The target is the F pilus extension/retraction protein TrbI from Legionella.

Target sequence: MNKVLSTVLSIGVPLLILQGFNFWLMKPKNIGTVDIVAITSEFVRNEAKNNHSKQEKETAIKSFSYRLEASLNELSRSQSLIILPKEAVIKGGTDYTQTVISMIQKEAES

Starting antibody Fv, with each chain numbered sequentially: VH: EVQLVQSGAEVKKPGESLKISCKGSGYDFTKSIMHWVRQAPGQRLEWMGSIDAEDGETAYNQKFKDRFVFSLDTSVSTAYLQISSLKAEDTAVYYCARKDSDYRLYWGQGTTVTVSS VL: DIQMTQSPSSVSASVGDRVTITCSASQGIDFRLNWYQQKPGKAPKLLIYHASLLQSGVPSRFSGSGSGTDFTLTISSLQPEDFATYYCQYNSPYDKTFGGGTKLEIK

Backbone model:
């Protein structure tokens, strides 16, 4: 009885701790989706309402692209996400489209 | 039309406290972020942090996470910076500032704070 | 913490000259770099955001370039009203760090 218990504690407990550590190291990132087409379409519609020169339009496009990229990078980092376009996912994943829209809108103000 | 109006200059002794106000007008105060920046004489600008008037969320520069408190009174469209346990090194001009969605930058006139024994 | 190093600390130049000011970050900051102009007794004015994008109302003689760690502000033809101190700024939601400034004097 005591020898069996000692053997279990000497071998079994370390193995369970090692397996728990391996599961912790192997945690998958979550998948999030973003409707890039909807976000981009809204920008294009808003820019079409503006009476901008060619240079002003180029600046607006670059600014939007930087804000979108910065927002997606921050979302991926802060939420530990793999981000996919909405069209690439048939089912599952959390939709972060409104979160990204909010981040883009707030970027200039922050 | 956007205006940020700050409270007047302060002369204080070390260990005292003060509270700077910044009243915003000409925009929706409750949908904006207020930034605080200081500049000591002959020194570079220092971003102290910000407060989001929509939800009261604050972001502090790590240097200013102690002794400095941002607050709001949205009923009078006013942001506050409270400084406690003043030190001589707190001598500076303190600014409130707002950026709009087009990167336009609006500043208060500045509040000069002098801390001397 | 990100450190921002500007050079030169001051420069004297004549009207019509090309002036170049540099800014280096201690770590990569992508394009998260602003340039400001500050005249004595005044609050700073934003010139350039996202390293290279000109703010509305800023003259086209101002331009910004660079990414990562090394950035440049260029004034292509200096005007008398460009006498000021210029600051770069790393700009992120958690850390907004200004450079030491470059004082531009017009001869």

Structures and outcomes alike are computed, not measured, with binding changes reflecting how a structure prediction model rated each interface.

The first design swapped heavy I to Y at position 33 (CDR-H1) and light L to S at position 53 (CDR-L2). The isoleucine had rested on target E109, and the leucine against target K62, S63 and Y66. Predicted affinity fell. The tyrosine also reached target S110, but the serine only grazed Y66, and the pose shifted, breaking the salt bridge from heavy D52 to target K106. Lost leucine packing may have contributed. The starting sequence remained the best design so far.

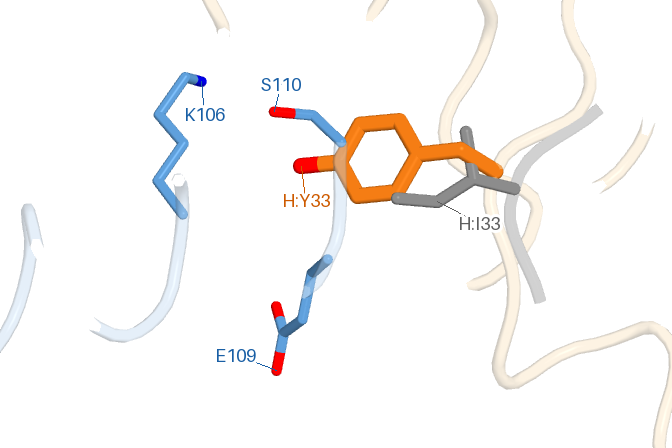
Heavy I to Y at position 33 near target K106, E109 and S110, with the old binder overlaid on the new pose (old side chain gray, new orange, target blue). The close-ups each come from a single predicted structure, whose polar contacts are dashed; the discussion ignores those that don't recur across predictions.

The next design combined heavy K to R at position 31 (CDR-H1) with heavy Y to M at position 103 (CDR-H3). The lysine had brushed target E109, while the tyrosine lay against target R67 and A108 and hydrogen-bonded to E107. It ranked far worse, and the model could not place it reliably. Methionine lacks both ring and hydroxyl, making it the likelier cause.

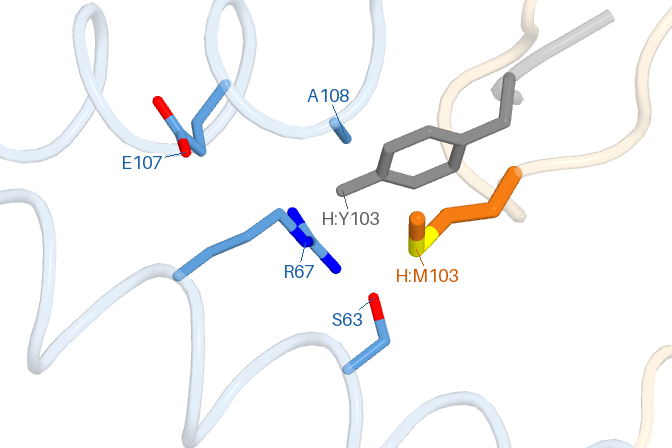
Heavy Y to M at position 103, with target S63, R67, E107 and A108.

Heavy K to T at position 31 was then paired with heavy E to Q at position 54 (CDR-H2), where the glutamate formed a salt bridge with target K106. The predicted effect was negative. Threonine skimmed target E109 as lysine had, but neutral glutamine hardly met K106, suggesting that the charge pair mattered in this pose.

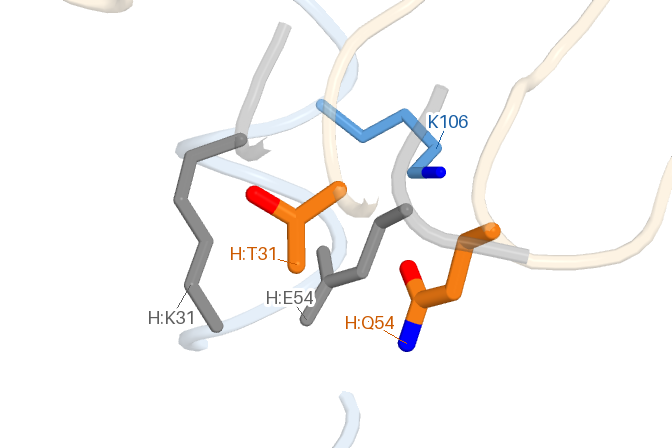
Heavy E to Q at position 54 and K to T at position 31, with target K106.

Heavy Y to L at position 103 again replaced the tyrosine contacting target R67, E107 and A108. With it came light N to Q at position 91 (CDR-L3), at the fringe of target S110. The pair was computed to be strongly unfavorable, with no dependable pose. Leucine, like methionine, probably offered too little to this charged patch, although neither was tested alone.

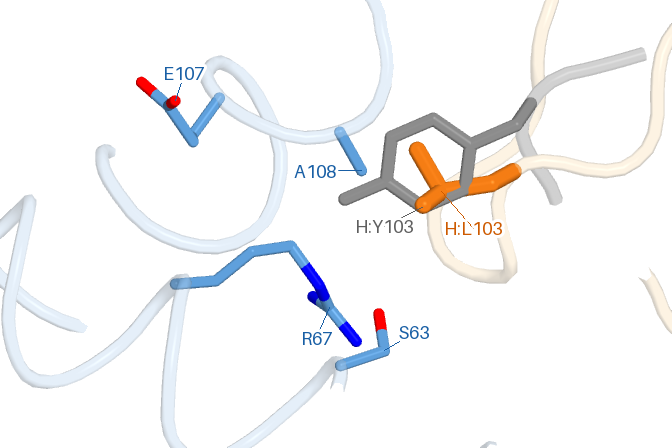
Heavy Y to L at position 103, with target S63, R67, E107 and A108.

Two CDR-H3 swaps followed, heavy S to L at position 101 and heavy D to N at position 102. The serine had lightly touched target R67, A108 and E109, and the aspartate had no consistent partner. Predicted affinity fell sharply and the pose became uncertain, which such sparse contacts did not explain.

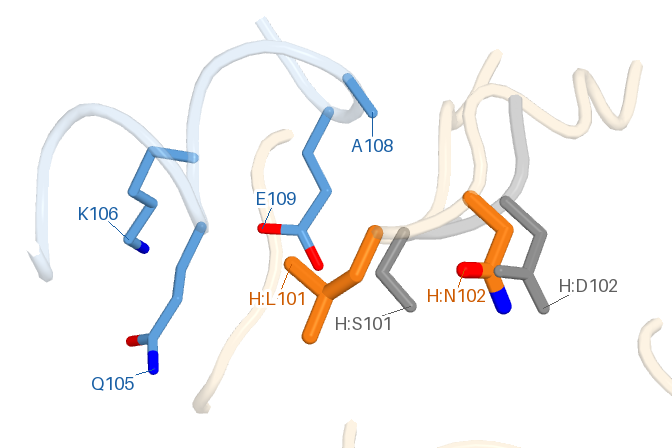
Heavy S to L at position 101 and D to N at position 102, overlaid on the earlier pose near target Q105, K106, A108 and E109.

Heavy Y to D at position 103, beside target R67, E107 and A108, was tried with light F to H at position 31 (CDR-L1), whose ring lay on target Y66. This design ranked better and became the best design so far. The aspartate formed a salt bridge with R67 and a hydrogen bond to target S63, while the histidine kept the Y66 packing. The pose shifted, adding hydrogen bonds from heavy D102 to target H52 and light D30 to target N73, but parting heavy D52 from target K106. Pairing an acid with R67 plausibly helped, though both swaps were carried forward together.

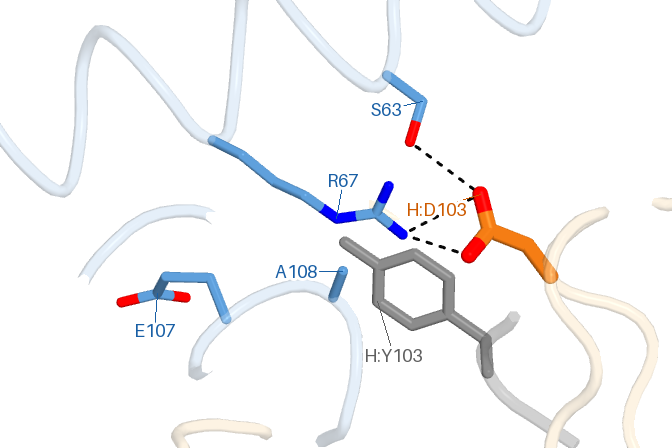
Heavy Y to D at position 103, with target S63, R67, E107 and A108.

On that background came heavy I to H at position 33, which packed on target E109, and light S to D at position 92 (CDR-L3), which grazed target S110. The predicted effect was strongly negative, leaving no trustworthy pose. Histidine may have fitted poorly, or the added acid may have been repelled by nearby target glutamates.

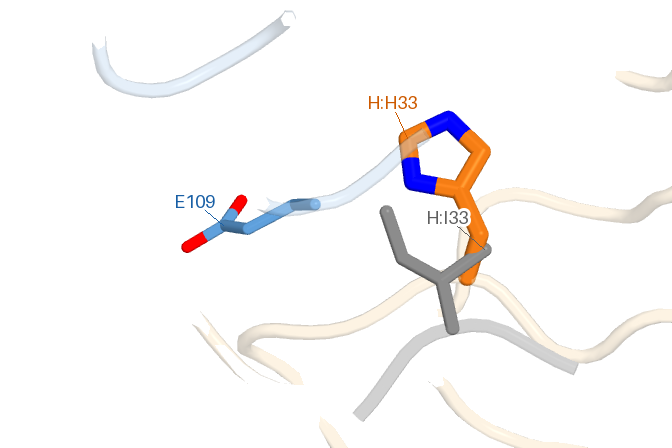
Heavy I to H at position 33, with target E109.

Another design swapped light L to Y at position 53, N to L at position 91 and P to K at position 93 (CDR-L3). The leucine had covered target K62, S63 and Y66, the asparagine had hydrogen-bonded to the target S110 backbone, and the proline had packed against target K106, E107 and S110. It ranked far worse, without a settled pose. Added bulk, a lost hydrogen bond or a loosened loop could each have been responsible.

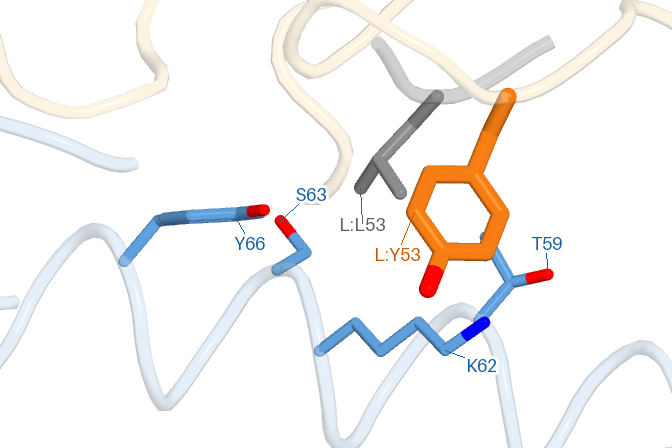
Light L to Y at position 53, overlaid on the earlier pose with target T59, K62, S63 and Y66.

Heavy I to P at position 33, against target E109, was combined with heavy D to S at position 103 and light R to S at position 32 (CDR-L1). The latter two positions held salt bridges to target R67 and E107, respectively. Predicted affinity dropped steeply, and no reliable complex emerged. Short, neutral serines could preserve neither bridge, a likely reason, though proline may also have distorted CDR-H1.

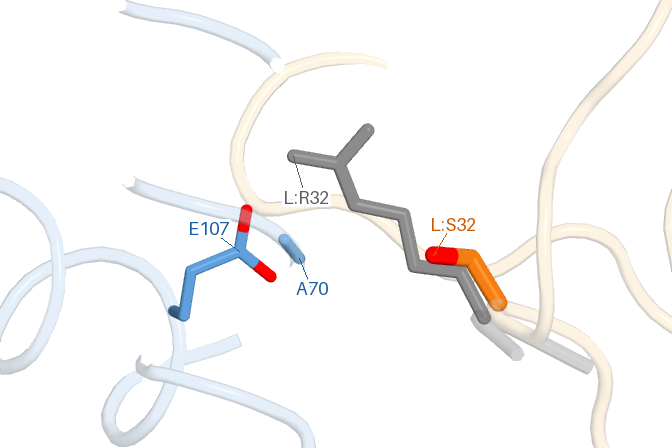
Light R to S at position 32, overlaid on the earlier pose with target A70 and E107.

Next were heavy L to S at position 105 (CDR-H3), which had no lasting target contact, and light S to D at position 52 (CDR-L2), at the edge of target Y66. The pair was computed to be favorable, and both entered the best design so far. The aspartate packed against Y66 and hydrogen-bonded to it, and light H31 gained a hydrogen bond to target E69. A carboxylate suits a tyrosine hydroxyl, so this was the likelier source of the gain, as heavy S105 still made no steady contact.

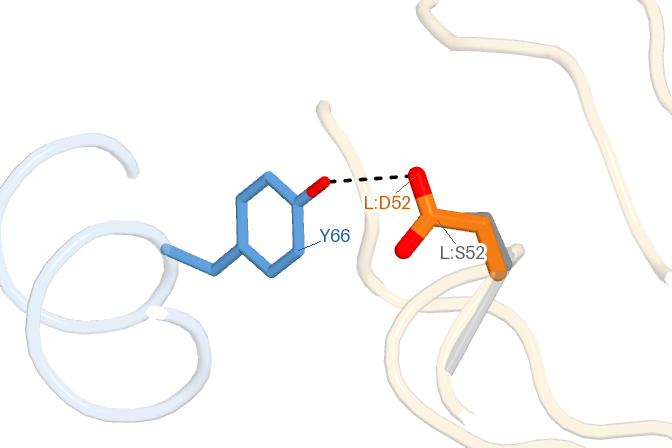
Light S to D at position 52, with target Y66.

Heavy K to D at position 99 (CDR-H3) came with light P to G at position 93 and light K to R at position 96 (CDR-L3). Heavy K99 had hydrogen-bonded to the backbone of target A108 and S110, despite lying near the like charge of target R67. The proline had rested on target K106, E107 and S110, and light K96 had brushed S110. The design ranked far worse, its pose unresolved. Aspartate cannot donate hydrogen bonds to backbone carbonyls, which may have outweighed any relief from repulsion.

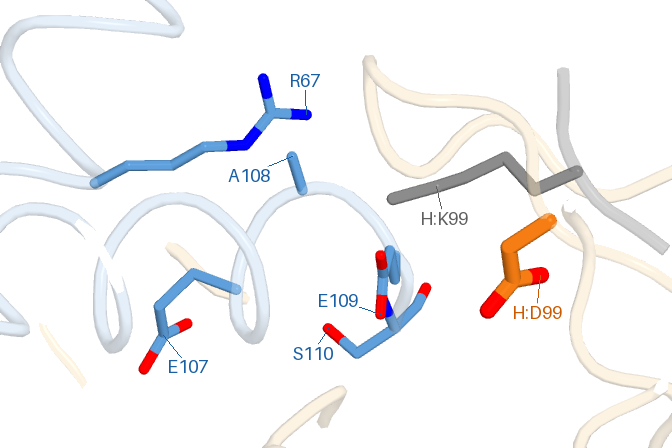
Heavy K to D at position 99, overlaid on the earlier pose with target R67 and E107 through S110.

Light L to Y at position 53, facing target K62, S63 and Y66, returned with light N to S at position 91, now only just touching target S110. The predicted effect was strongly negative, and the model found no convincing placement. The ring may have been too bulky, but both designs containing it also changed light N91.

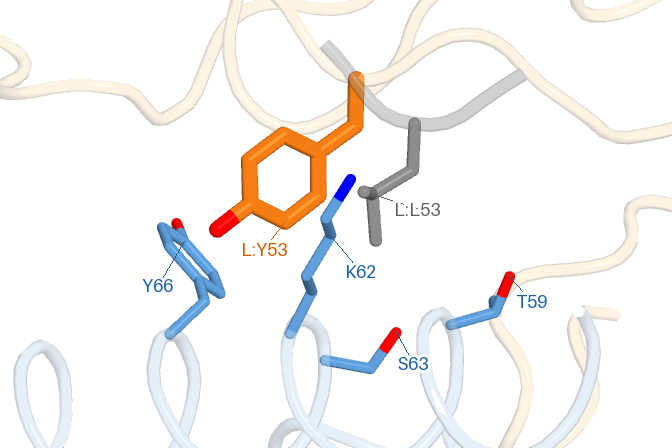
Light L to Y at position 53, with target T59, K62, S63 and Y66.

Light Y to F at position 49, a framework site skimming target T59 and S63, was paired with light D to K at position 52, which was bonded to target Y66. Predicted affinity fell. Phenylalanine kept the same faint contacts, whereas lysine lost the Y66 hydrogen bond and packing, making it the probable cause.

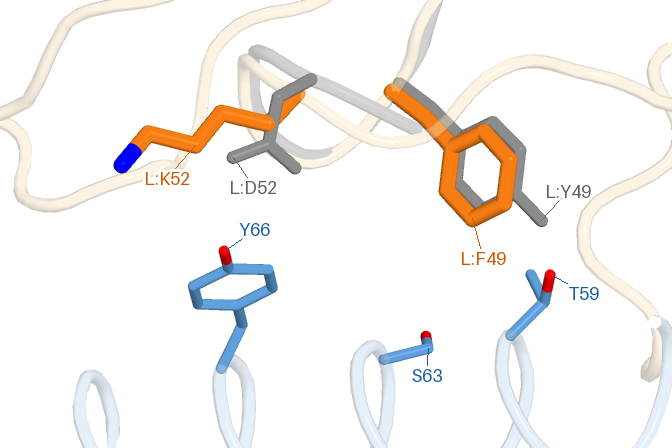
Light Y to F at position 49 and D to K at position 52, with target T59, S63 and Y66.

Light Y to F at position 49 was tried again, with heavy M to I at position 34 (CDR-H1) and light S to Y at position 92. The methionine had no steady target contact, the old tyrosine skimmed target T59 and S63, and the serine grazed target S110. This design ranked better, and all three swaps joined the best design so far. Light Y92 packed on target E74 and hydrogen-bonded to it, light R32 gained a salt bridge to E74, and light F49 settled onto T59. Heavy I34 still had no partner. Engaging E74 probably helped, though no swap was isolated.

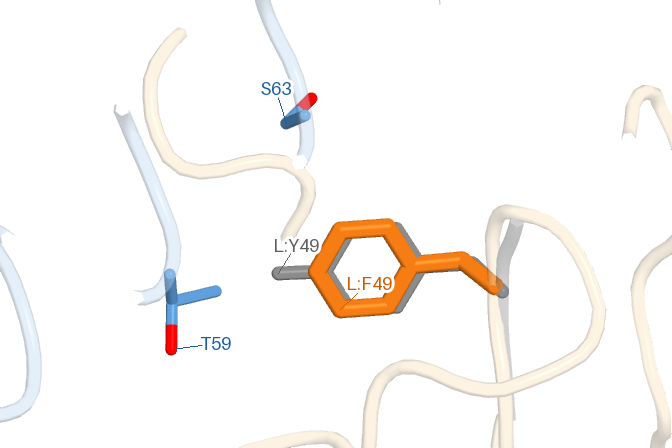
Light Y to F at position 49, with target T59 and S63.

A further design swapped heavy I to G at position 33, light Y to F at position 92 and light P to S at position 93. The old residues had contacted target E109 and S110, E74, and K106 and E107, respectively. It was computed to be unfavorable. Glycine lost contact, phenylalanine moved to E107, and the serine's backbone bonded to S110. Salt bridges from light R32 to E74 and light D30 to target R77 also disappeared. The missing hydroxyl and reduced packing may both have counted.

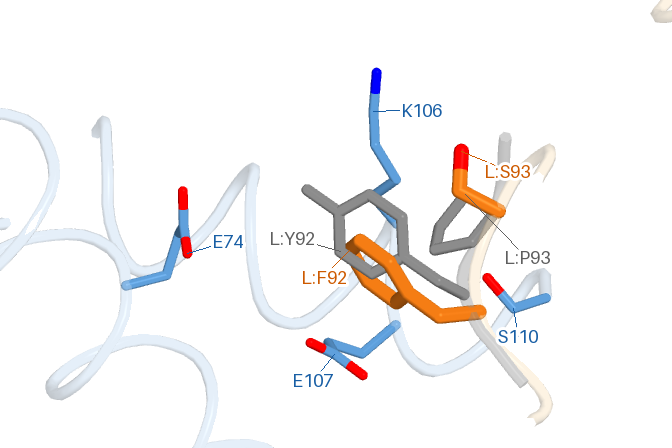
Light P to S at position 93 and Y to F at position 92, with target E74, K106, E107 and S110.

Light L to F at position 53, against target K62, S63 and Y66, was combined with light P to A at position 93 and light Y to T at position 94 (CDR-L3). Both CDR-L3 residues had packed on target K106, the proline also on E107. Predicted affinity fell sharply, with no credible pose. Crowding at position 53 or thinner packing on K106 could have explained it.

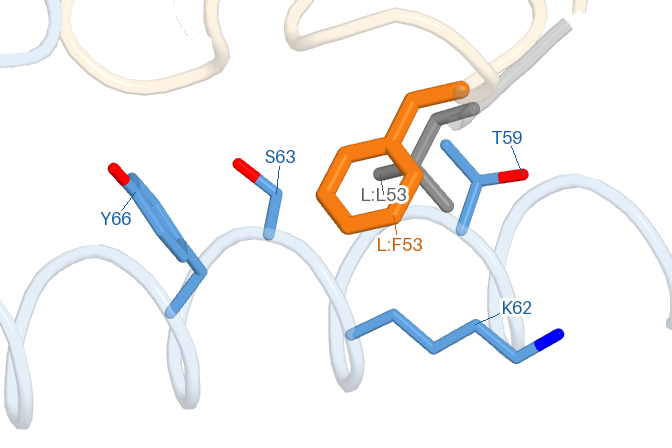
Light L to F at position 53, with target T59, K62, S63 and Y66.

Heavy K to F at position 99 came with light F to W at position 49 and light Y to R at position 94. The lysine had bonded to the backbone of target E107 and A108, while the two rings had lain on target T59 and K106, respectively. The design ranked far worse. Tryptophan added packing on target S63, but heavy F99 only grazed target E109 and S110, light R94 lost contact, and heavy D103 lost its bridge to target R67. Losing the lysine's hydrogen bonds and bringing a positive charge toward K106 were plausible causes.

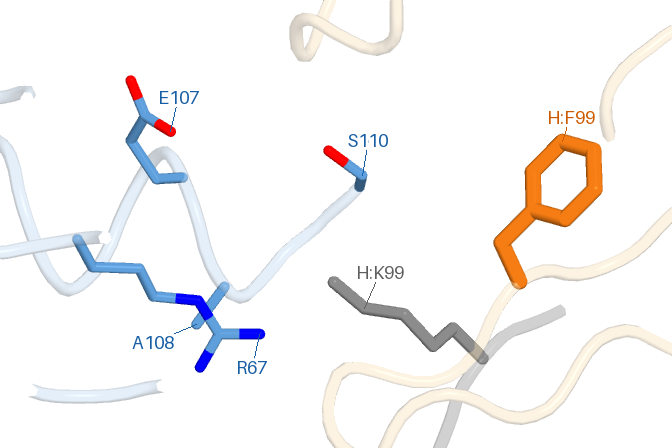
Heavy K to F at position 99, with target R67, E107, A108 and S110.

The best design overall carried heavy I34, D103 and S105 with light H31, F49, D52 and Y92. It ranked far better than the start and had a confidently predicted interface.

Its sequence: VH: EVQLVQSGAEVKKPGESLKISCKGSGYDFTKSIIHWVRQAPGQRLEWMGSIDAEDGETAYNQKFKDRFVFSLDTSVSTAYLQISSLKAEDTAVYYCARKDSDDRSYWGQGTTVTVSS VL: DIQMTQSPSSVSASVGDRVTITCSASQGIDHRLNWYQQKPGKAPKLLIFHADLLQSGVPSRFSGSGSGTDFTLTISSLQPEDFATYYCQYNYPYDKTFGGGTKLEIK

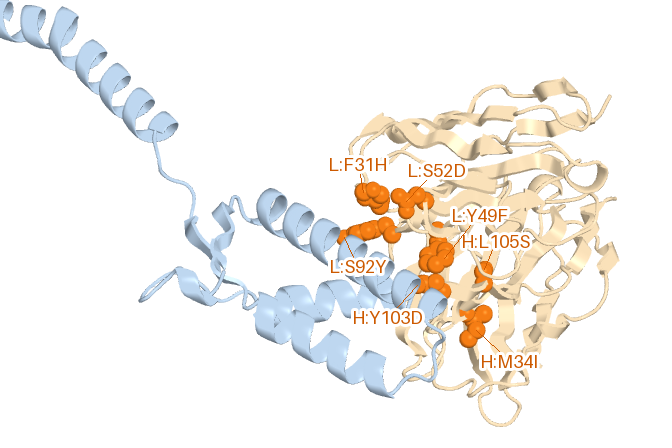
The whole final complex, with the target pale blue, the binder pale orange and side chains changed from the start as orange spheres.

The predictions favor a binder that grips both the target's helical face from T59 to R77 and its tail from K106 to S110. On the helix, they favor acids at heavy 103 for target R67 and S63, light 30 for target N73 and R77, and light 52 for target Y66. Light H31, H50 and L53 also pack around Y66, and light F49 covers target T59. Target E74 is best met by a hydroxyl-bearing ring at light 92 and an arginine at light 32, which also pairs with target E107. Along the tail, heavy K99 and light K96 supply hydrogen bonds to the backbone, while heavy I33 and light P93 and Y94 provide packing.

The predictions argue against aromatic or very small residues at light 53, methionine, leucine or serine at heavy 103, and a positive charge at light 52. They also discourage replacing heavy I33 or K99, or light N91, P93 or Y94. Because every swap was tested alongside others, these preferences remain inferences from combinations.